Side-chain fit between a minibinder and a SnoaL-like domain

A protein surface rich in glycine and alanine offers a partner few side chains to grip. Much of what it presents is backbone, here interspersed with leucines and with polar and acidic groups, so a binder must cover nonpolar patches without stranding the hydrogen-bonding groups beside them. The target is a SnoaL-like domain-containing protein from Actinomycetes, and its partner is a helical minibinder of 75 residues. All structures and binding effects described here are computed, not measured.

Target sequence: MTITADDRAAISELLAMHGHLIDAGELDRLDEVLTPDAIYDVTDLGAAPLVGVAACREAALALGEGNPLGHHVTNIVITESTPGRVFARSKGIGVNTDGTTGTVTYEDTITRSPAGWRISHRKVIARRAPLGG

Starting binder sequence: SKEEEEIRRKAREIVEAYHNGMSEKDFLAALLNLTFAHKGKAYPIIKEQIREVAKEKGMDADAIIDAFFDHFSMM

The two are predicted to dock like this:
């Protein structure tokens, strides 16, 4: 069973909106892109998972000026779908205040609700060396 | 402040441990956890300590900051 073309478009906008909200400092709107109990799994980066949208908000505040200027999501591939749950893989690309860039891979579980699609689980995967290293 | 001095002390210890052989993974984990412990105050002080210790020990501070710490900010 596949999701609709409109659902695919909405999921792409959801992922892009996350970056827009962070870059604009609109952290009080993160519940528009994350479920209240979303798990932001940063264990590959060496930290405990962030549990809940409030924890995600606090992590962005804790990073402060260490946040990138720009969060860009690209290479979005829906890898599995059911009518109410989507798995997607994408790239996160950050443009930093010193002009450098960074990249991670996101592995997302995206859940439908009456208010729309929301990320319910995001695993952030650091890329430390080319070709899978 | 006392909090700022504590952050400075811990950050210095972490960077010195990295110079002395702490793994890259443990180093990045320790810096990230220090950042989260202090509600956004830690990041500038961590950068300061990376630069100070790197100057003292002959390390490339910009490489450390660019290659490792900035990637954690992509969360």
């Amino acid at each position: 069973m596949t999701i609709t073309a409109d659902d695919r478009a909405a999921i792409s906008e959801l992922l892009a909106m996350h970056g827009h909200l962070i870059d604009a400092g609109e952290l009080d709107r993160l519940d528009e892109v994350l479920t209240p109990d979303a798990i932001y799994d940063v264990t590959d980066l060496g930290a405990a998972p962030l549990v809940g949208v409030a924890a995600c908000r606090e992590a962005a505040l804790a990073l402060g000026e260490g946040n990138p200027l720009g969060h860009h999501v690209t290479n979005i591939v829906i890898t599995e779908s059911t009518p109410g749950r989507v798995f997607a893989r994408s790239k996160g690309i950050g443009v930093n205040t010193d002009g450098t860039t960074g990249t991670v891979t996101y592995e997302d579980t995206i859940t439908r609700s009456p208010a729309g699609w929301r990320i319910s689980h995001r695993k952030v995967i650091a890329r430390r060396a080319p070709l899978g290293g | 402040s006392k909090e700022e001095e504590e952050i400075r002390r811990k950050a210095r210890e972490i960077v010195e441990a990295y110079h002395n052989g702490m793994s890259e993974k443990d180093f990045l984990a320790a810096l990230l956890n220090l950042t989260f412990a202090h509600k956004g105050k830690a990041y500038p002080i961590i950068k300061e300590q990376i630069r100070e210790v790197a100057k003292e020990k002959g390390m490339d501070a910009d490489a450390i900051i660019d290659a490792f710490f900035d990637h954690f900010s992509m969360m």

In the starting model, binder helix 2 lies against target residues 45 to 47 and the target helix bearing Ala59, Ala62 and Leu63. Binder helix 4 reaches the target strands around Gly94 and Gly102. Each variant carries one or more replacements in the binder and is compared with the parent, meaning the best design so far.

With the parent as the baseline, p.Met75Val leaves predicted affinity about level. The binder's terminal methionine packs against target Val42 and Leu45. Valine exchanges Val42 for target Leu63 and keeps the backbone hydrogen bond to target Tyr40, which suggests that either aliphatic side chain can serve. The parent is retained.

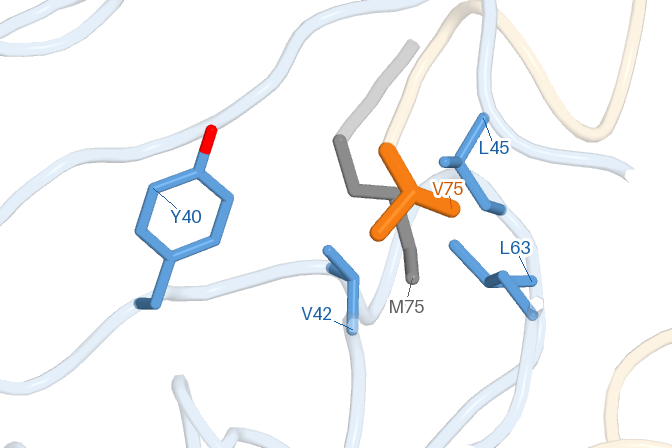
Binder p.Met75Val, with the old side chain in gray, the new one in orange, and target Tyr40, Val42, Leu45 and Leu63 in blue. These views use one predicted model apiece and draw its polar contacts as dashes; the text goes by what most predictions agree on, which may be fewer bonds.

For the p.Asp70Thr variant, we expect binding on par with the parent's. Binder Asp70, in helix 4, sits near the negative charge of target Asp98. Threonine removes that pairing but only grazes target Asn96, Thr100 and Thr101. Relieving this repulsion is apparently not enough, and aspartate stays.

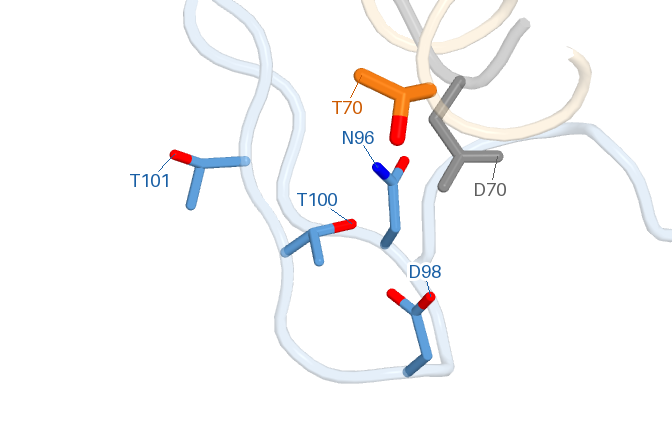
Binder p.Asp70Thr beside target Asn96, Asp98, Thr100 and Thr101.

As a variant of the parent, p.Asp70His is predicted to be an equally effective binder. Histidine also removes the negative charge and makes only glancing contact with target Asn96. The nearby carboxylates may cost little because water screens them. The parent is unchanged.

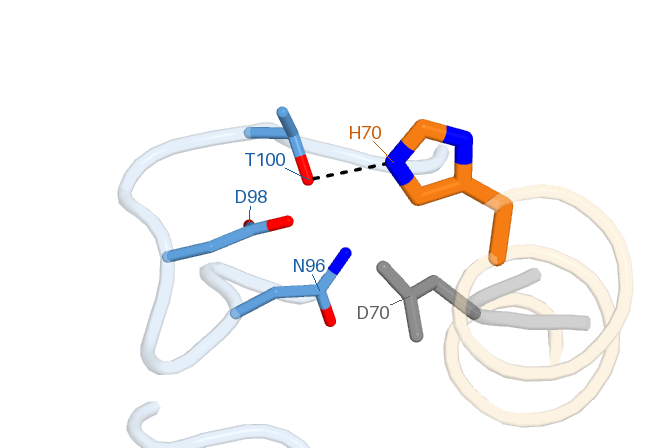
Binder p.Asp70His near target Asn96, Asp98 and Thr100.

The sequence containing p.Ala29Trp is predicted to bind far more loosely. Binder Ala29, in helix 2, rests on target Gly46, where a methyl group permits close approach to the backbone. The indole probably obstructs that approach, although the variant cannot be placed reliably enough to show this. Alanine stays.

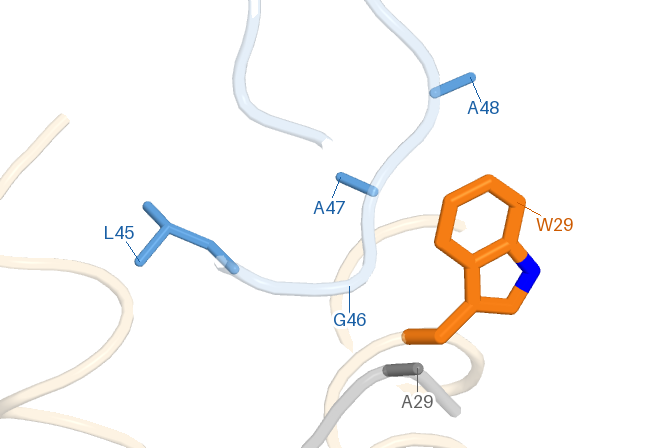
Binder p.Ala29Trp with target Leu45, Gly46, Ala47 and Ala48.

Relative to the parent, p.Ser73Trp lowers predicted affinity. Binder Ser73, in helix 4, hydrogen bonds to the backbone of target Gly66 and touches target Asn67. No dependable arrangement emerges for tryptophan, so crowding at a site suited to a small hydroxyl group is only an inference. Serine is kept.

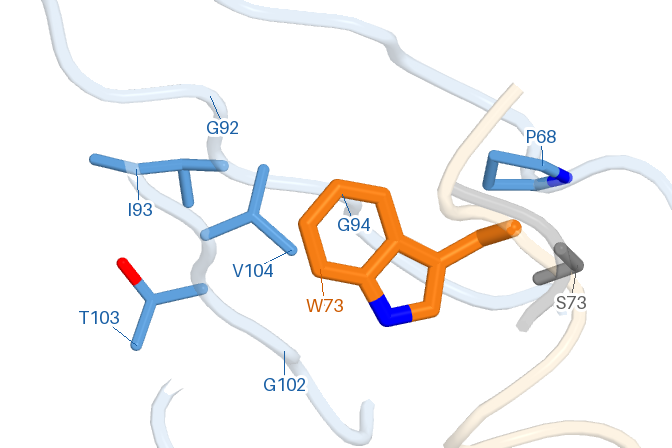
Binder p.Ser73Trp with target Pro68, Gly94, Gly102 and their neighbours.

For p.Tyr43Arg, we expect binding much like the parent's. Binder Tyr43, in helix 3, lies over target Glu65 and Gly66. Arginine instead hydrogen bonds to the backbone of target Ala62 and Leu63, while binder Gly40 loses its backbone bond to Ala62. Gains and losses seem to cancel, and tyrosine remains.

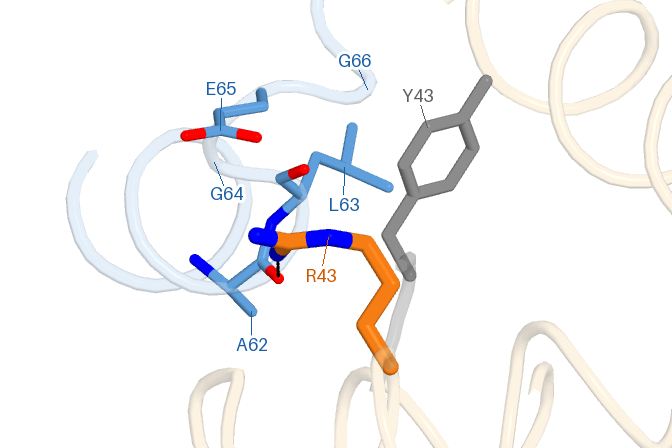
Binder p.Tyr43Arg along target residues Ala62 to Gly66.

The variant p.Asp66Phe/p.His71Gln/p.Ser73Thr is modelled as about as effective a binder as the parent. In binder helix 4, Phe66 keeps the contact with target Thr100 and removes a like charge near target Asp98. Binder Gln71 leaves target Gly102 and only brushes Leu45, while binder Thr73 trades the hydrogen bond to target Gly66 for packing against Gly94 and Gly102. The binder also shifts, and the individual effects cannot be separated. None is carried forward.

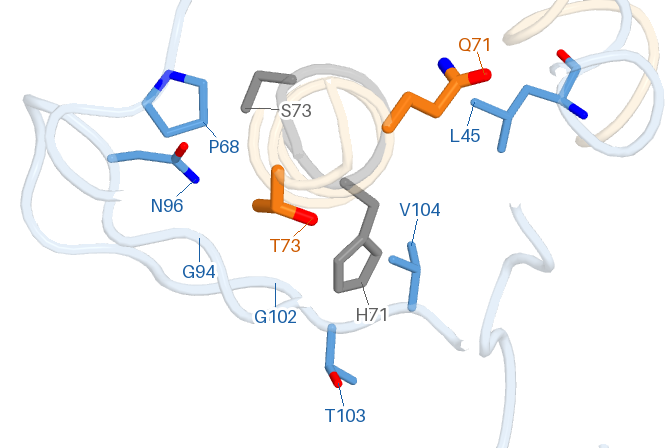
Binder p.His71Gln/p.Ser73Thr near target Leu45, Gly94 and Gly102, with the old binder laid onto the new pose.

The sequence containing p.Leu32Phe is expected to bind more loosely. Binder Leu32, in helix 2, fits against target Leu45 and Ala47. Phenylalanine is also hydrophobic, but its broad, rigid ring may be the wrong shape; its placement is too uncertain to tell. Leucine stays.

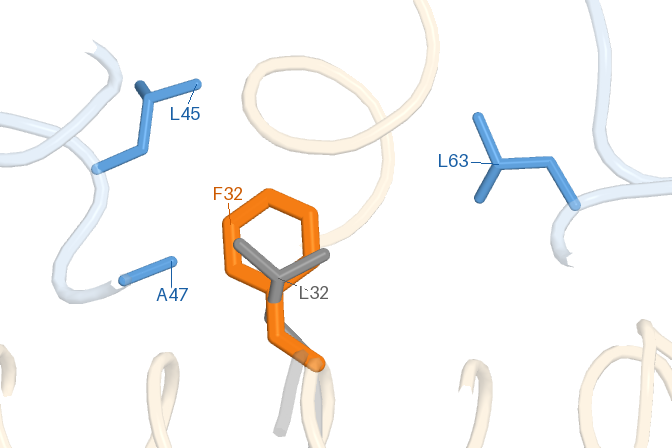
Binder p.Leu32Phe among target Leu45, Ala47 and Leu63.

With the parent as the baseline, p.Phe72Leu raises predicted affinity. In binder helix 4, phenylalanine touches target Leu45, whereas leucine lies against target Gly66. Binder Phe69 gains a backbone hydrogen bond to target Asn96, and binder Ser73 reaches target Gly94, although binder Met74 loses some strand contacts. The smaller side chain plausibly lets the helix seat better. This variant becomes the parent.

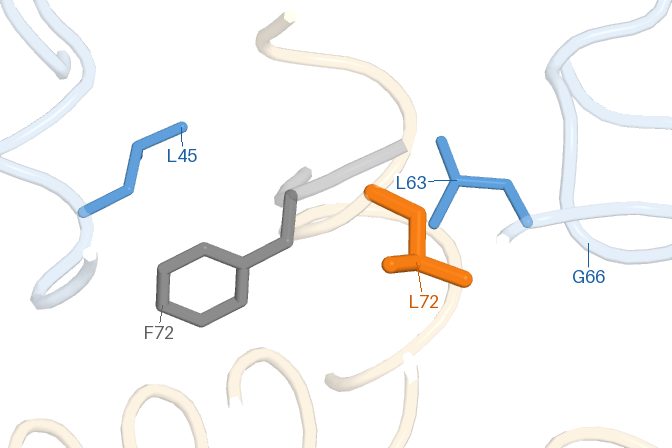
Binder p.Phe72Leu with target Leu45, Leu63 and Gly66.

For the p.Asn33Met variant, we expect binding far weaker than the parent's. Binder Asn33, in helix 2, hydrogen bonds to the backbone of target Gly46 and touches Ala47. Methionine has no side-chain donor, and no trustworthy bound arrangement results. The amide probably serves as an anchor, and it is retained.

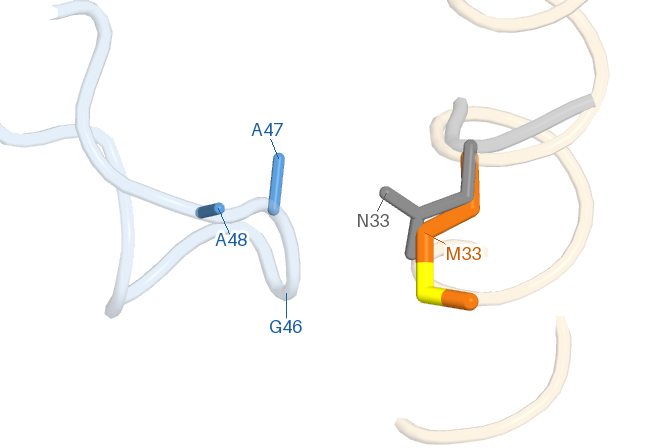
Binder p.Asn33Met beside target Gly46, Ala47 and Ala48.

As a variant of the parent, p.Phe36Leu is predicted to be a stronger binder. Binder Phe36, in helix 2, spans target Ala47, Ala59 and Leu63. Leucine keeps only Ala59, and binder Phe69 loses its bond to target Asn96. These contacts do not explain the gain. The variant becomes the parent.

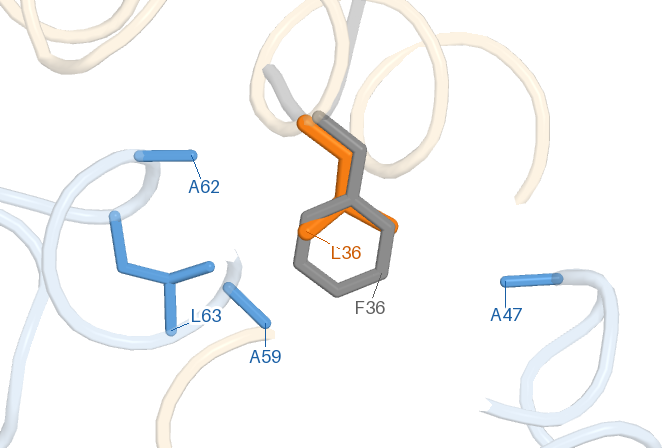
Binder p.Phe36Leu among target Ala47, Ala59, Ala62 and Leu63.

The sequence containing p.Phe69Asn is predicted to bind far more tightly. Binder Phe69, in helix 4, packs against target Gly66, Asn96 and Asp98, a polar setting for a nonpolar ring. With asparagine, the backbone bond to Asn96 returns, binder Ser73 meets target Gly94 and hydrogen bonds to the backbone of Gly102, and binder Met74 also reaches Gly102. A small amide probably suits these hydrated groups and lets the helix settle onto the strands. This is the new parent.

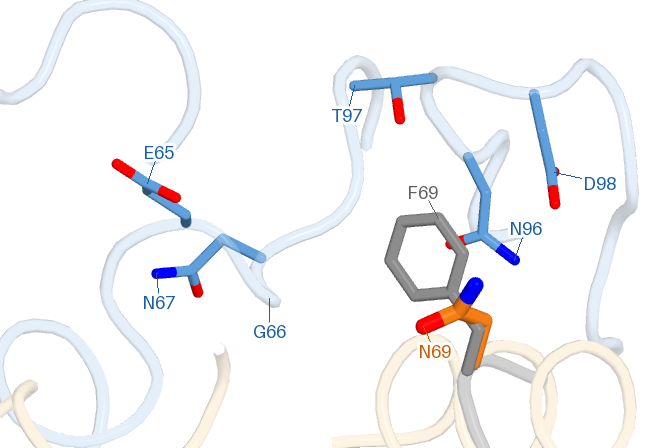
Binder p.Phe69Asn near target Gly66, Asn96 and Asp98.

Against that parent, p.Ser73Arg sharply lowers predicted affinity. Where serine fits compactly against target Gly94 and Gly102, arginine spreads to target Pro68 and hydrogen bonds to Asn96, Thr100 and the backbone of Thr101. However, binder Asn69 loses its bond to target Asn96, and binder Met74 leaves target Gly102. As with tryptophan, bulk may disturb the helix, here with the added cost of desolvating a charge. Serine stays.

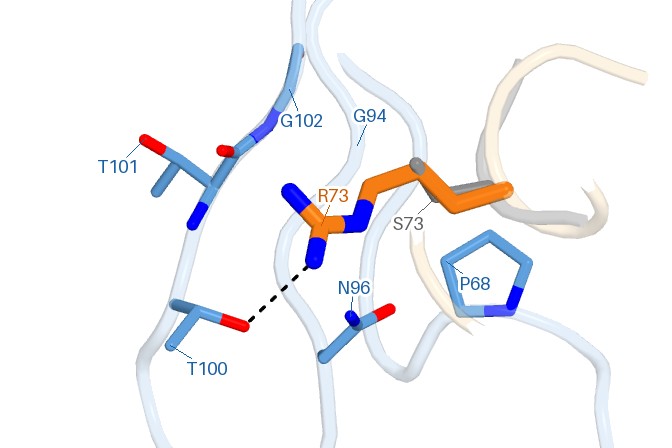
Binder p.Ser73Arg with target Pro68, Gly94, Asn96 and Thr100 to Gly102.

For p.Ala63Arg/p.Asp66Arg/p.Asp70Gln, we expect stronger binding than the parent's. All lie in binder helix 4, where position 63 has no lasting target contact before or after. Binder Arg66 replaces a like charge near target Asp98 and packs against Thr100. Binder Gln70 exchanges aspartate's hydrogen bond to target Thr100 for one to the backbone of Thr101. A more positive helix may suit the acidic target loop, but no single replacement can be credited. All three enter the parent.

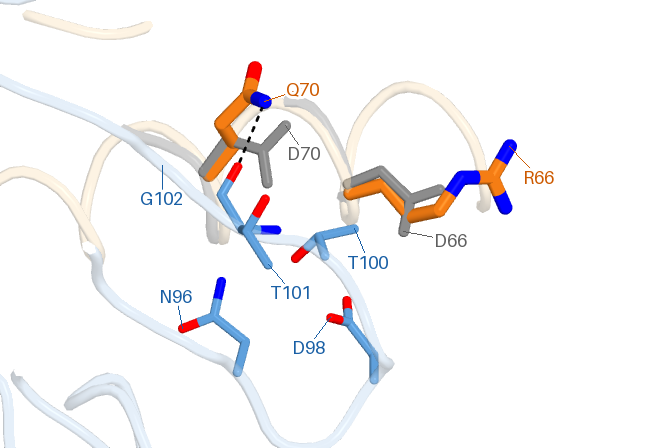
Binder p.Asp66Arg/p.Asp70Gln near target Asp98, Thr100 and Thr101.

The variant p.Ala29Tyr/p.Lys39Asp/p.Met74Ile is predicted to be a weaker binder than the parent. Binder Tyr29 keeps the contact with target Gly46 and adds hydrogen bonds to Arg128 and the backbone of Asp44, but binder Leu32 and Asn33 lose target Ala47. In the binder loop, Asp39 forfeits lysine's salt bridge to target Glu58. Binder Ile74 exchanges target Ala126 for Thr103. The lost ion pair and crowding at position 29 are plausible causes, neither of them isolated, and the parent stands.

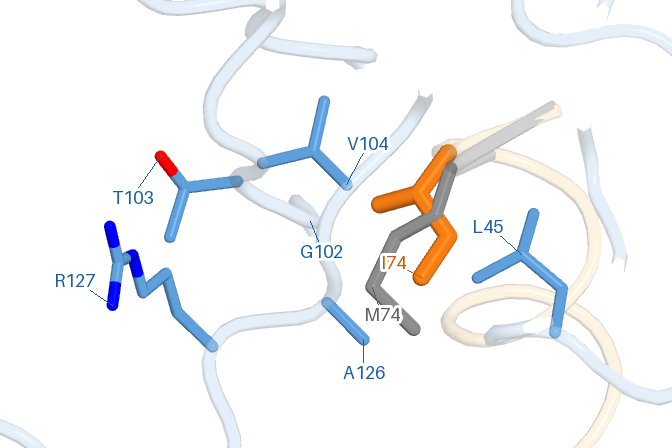
Binder p.Met74Ile with target Leu45, Gly102, Thr103, Val104 and Ala126.

The sequence containing p.Tyr43Arg/p.Leu72Tyr/p.Met75Trp is computed to bind far more loosely. Binder Arg43 loses target Glu65, and binder Tyr72 loses target Gly66. Binder Trp75 extends to target Leu50 and Tyr106, but both it and binder Met74 leave target Leu45. Since p.Tyr43Arg alone is about neutral in an earlier parent, suspicion falls on the new aromatic rings, without distinguishing between them. The variant is set aside.

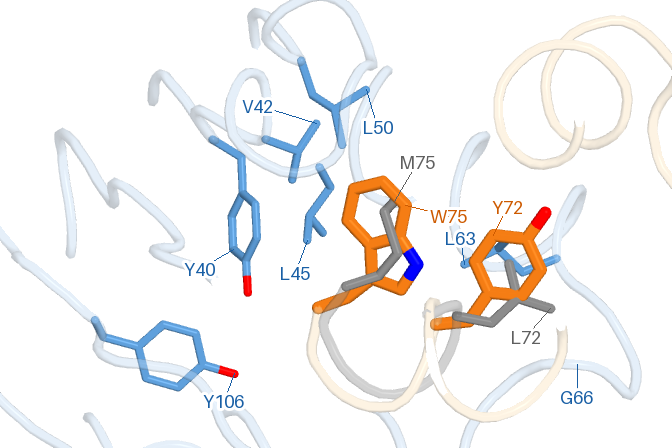
Binder p.Leu72Tyr/p.Met75Trp among target Tyr40, Leu45, Leu50, Leu63, Gly66 and Tyr106.

Compared with the parent, p.Arg66Ala keeps predicted affinity near baseline. Binder Arg66 leans on target Thr100, while alanine scarcely reaches either Thr100 or Asp98. The arginine side chain thus seems dispensable to the earlier combined gain, though removing aspartate here may still contribute. The parent keeps arginine.

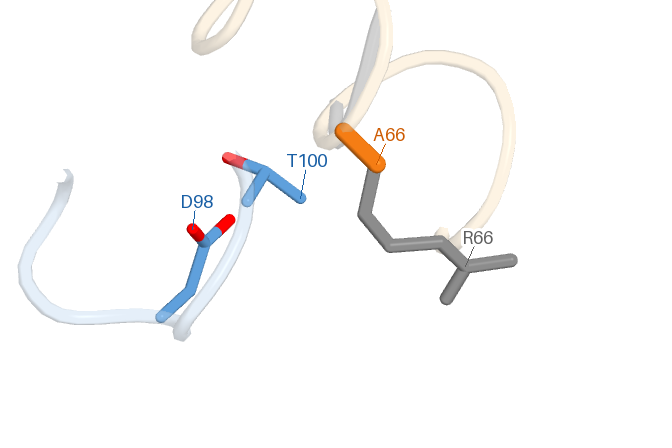
Binder p.Arg66Ala beside target Asp98 and Thr100.

For the p.Thr35Ile variant, we expect binding on par with the parent's. Binder Thr35, in helix 2, touches target Leu63. Isoleucine adds target Ala62, but binder Leu72 loses its contact with Leu63, so nonpolar packing appears merely redistributed. Threonine remains.

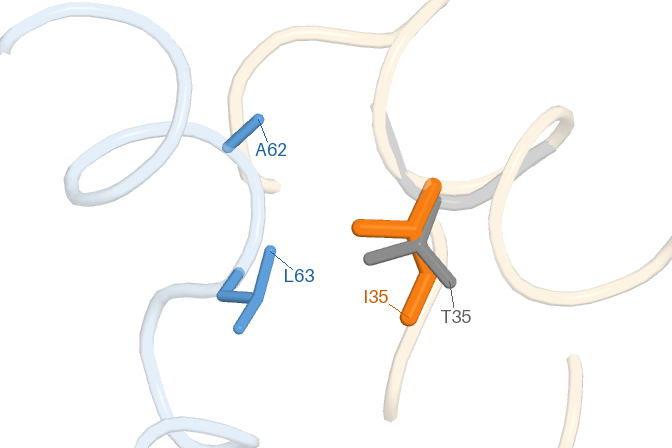
Binder p.Thr35Ile beside target Ala62 and Leu63.

The best design overall carries p.Phe36Leu/p.Ala63Arg/p.Asp66Arg/p.Phe69Asn/p.Asp70Gln/p.Phe72Leu. It is predicted to bind far better than the starting binder, and its interface is modelled with confidence.

Final binder sequence: SKEEEEIRRKAREIVEAYHNGMSEKDFLAALLNLTLAHKGKAYPIIKEQIREVAKEKGMDADRIIRAFNQHLSMM

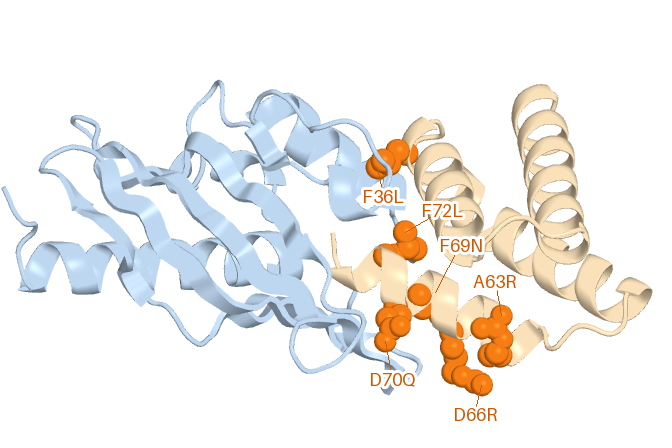
The whole final complex, with the target in pale blue, the binder in pale orange, and side chains that differ from the start as orange spheres.

The predictions favor a binder that meets this target's exposed backbone with modestly sized side chains. On binder helix 2, they favor a small Ala29 and a hydrogen-bonding Asn33 against target Gly46, with leucine rather than phenylalanine at positions 32 and 36. In the following binder loop, Lys39 pairs with target Glu58 and Gly40 bonds to the backbone of target Ala62, although neither is tested alone.

On binder helix 4, the predictions favor a small polar Asn69 beside target Asn96 and Asp98, an aliphatic Leu72 over target Leu63 and Gly66, and a compact Ser73 against target Gly94 and Gly102. The binder's flexible Met74 and Met75 cover the nonpolar patch around target Leu45. A less acidic set of residues at binder positions 63, 66 and 70 is favored as a group, while positions 35, 43, 66, 70 and 75 tolerate the single replacements tried.

The changes to avoid, by these predictions, are bulky side chains at binder positions 29 and 73, loss of the amide at 33, and aromatic rings at 32, 36, 69 and 72. Extra contacts from a large side chain seem to be worth less here than a fit that preserves its neighbours' packing and backbone hydrogen bonds.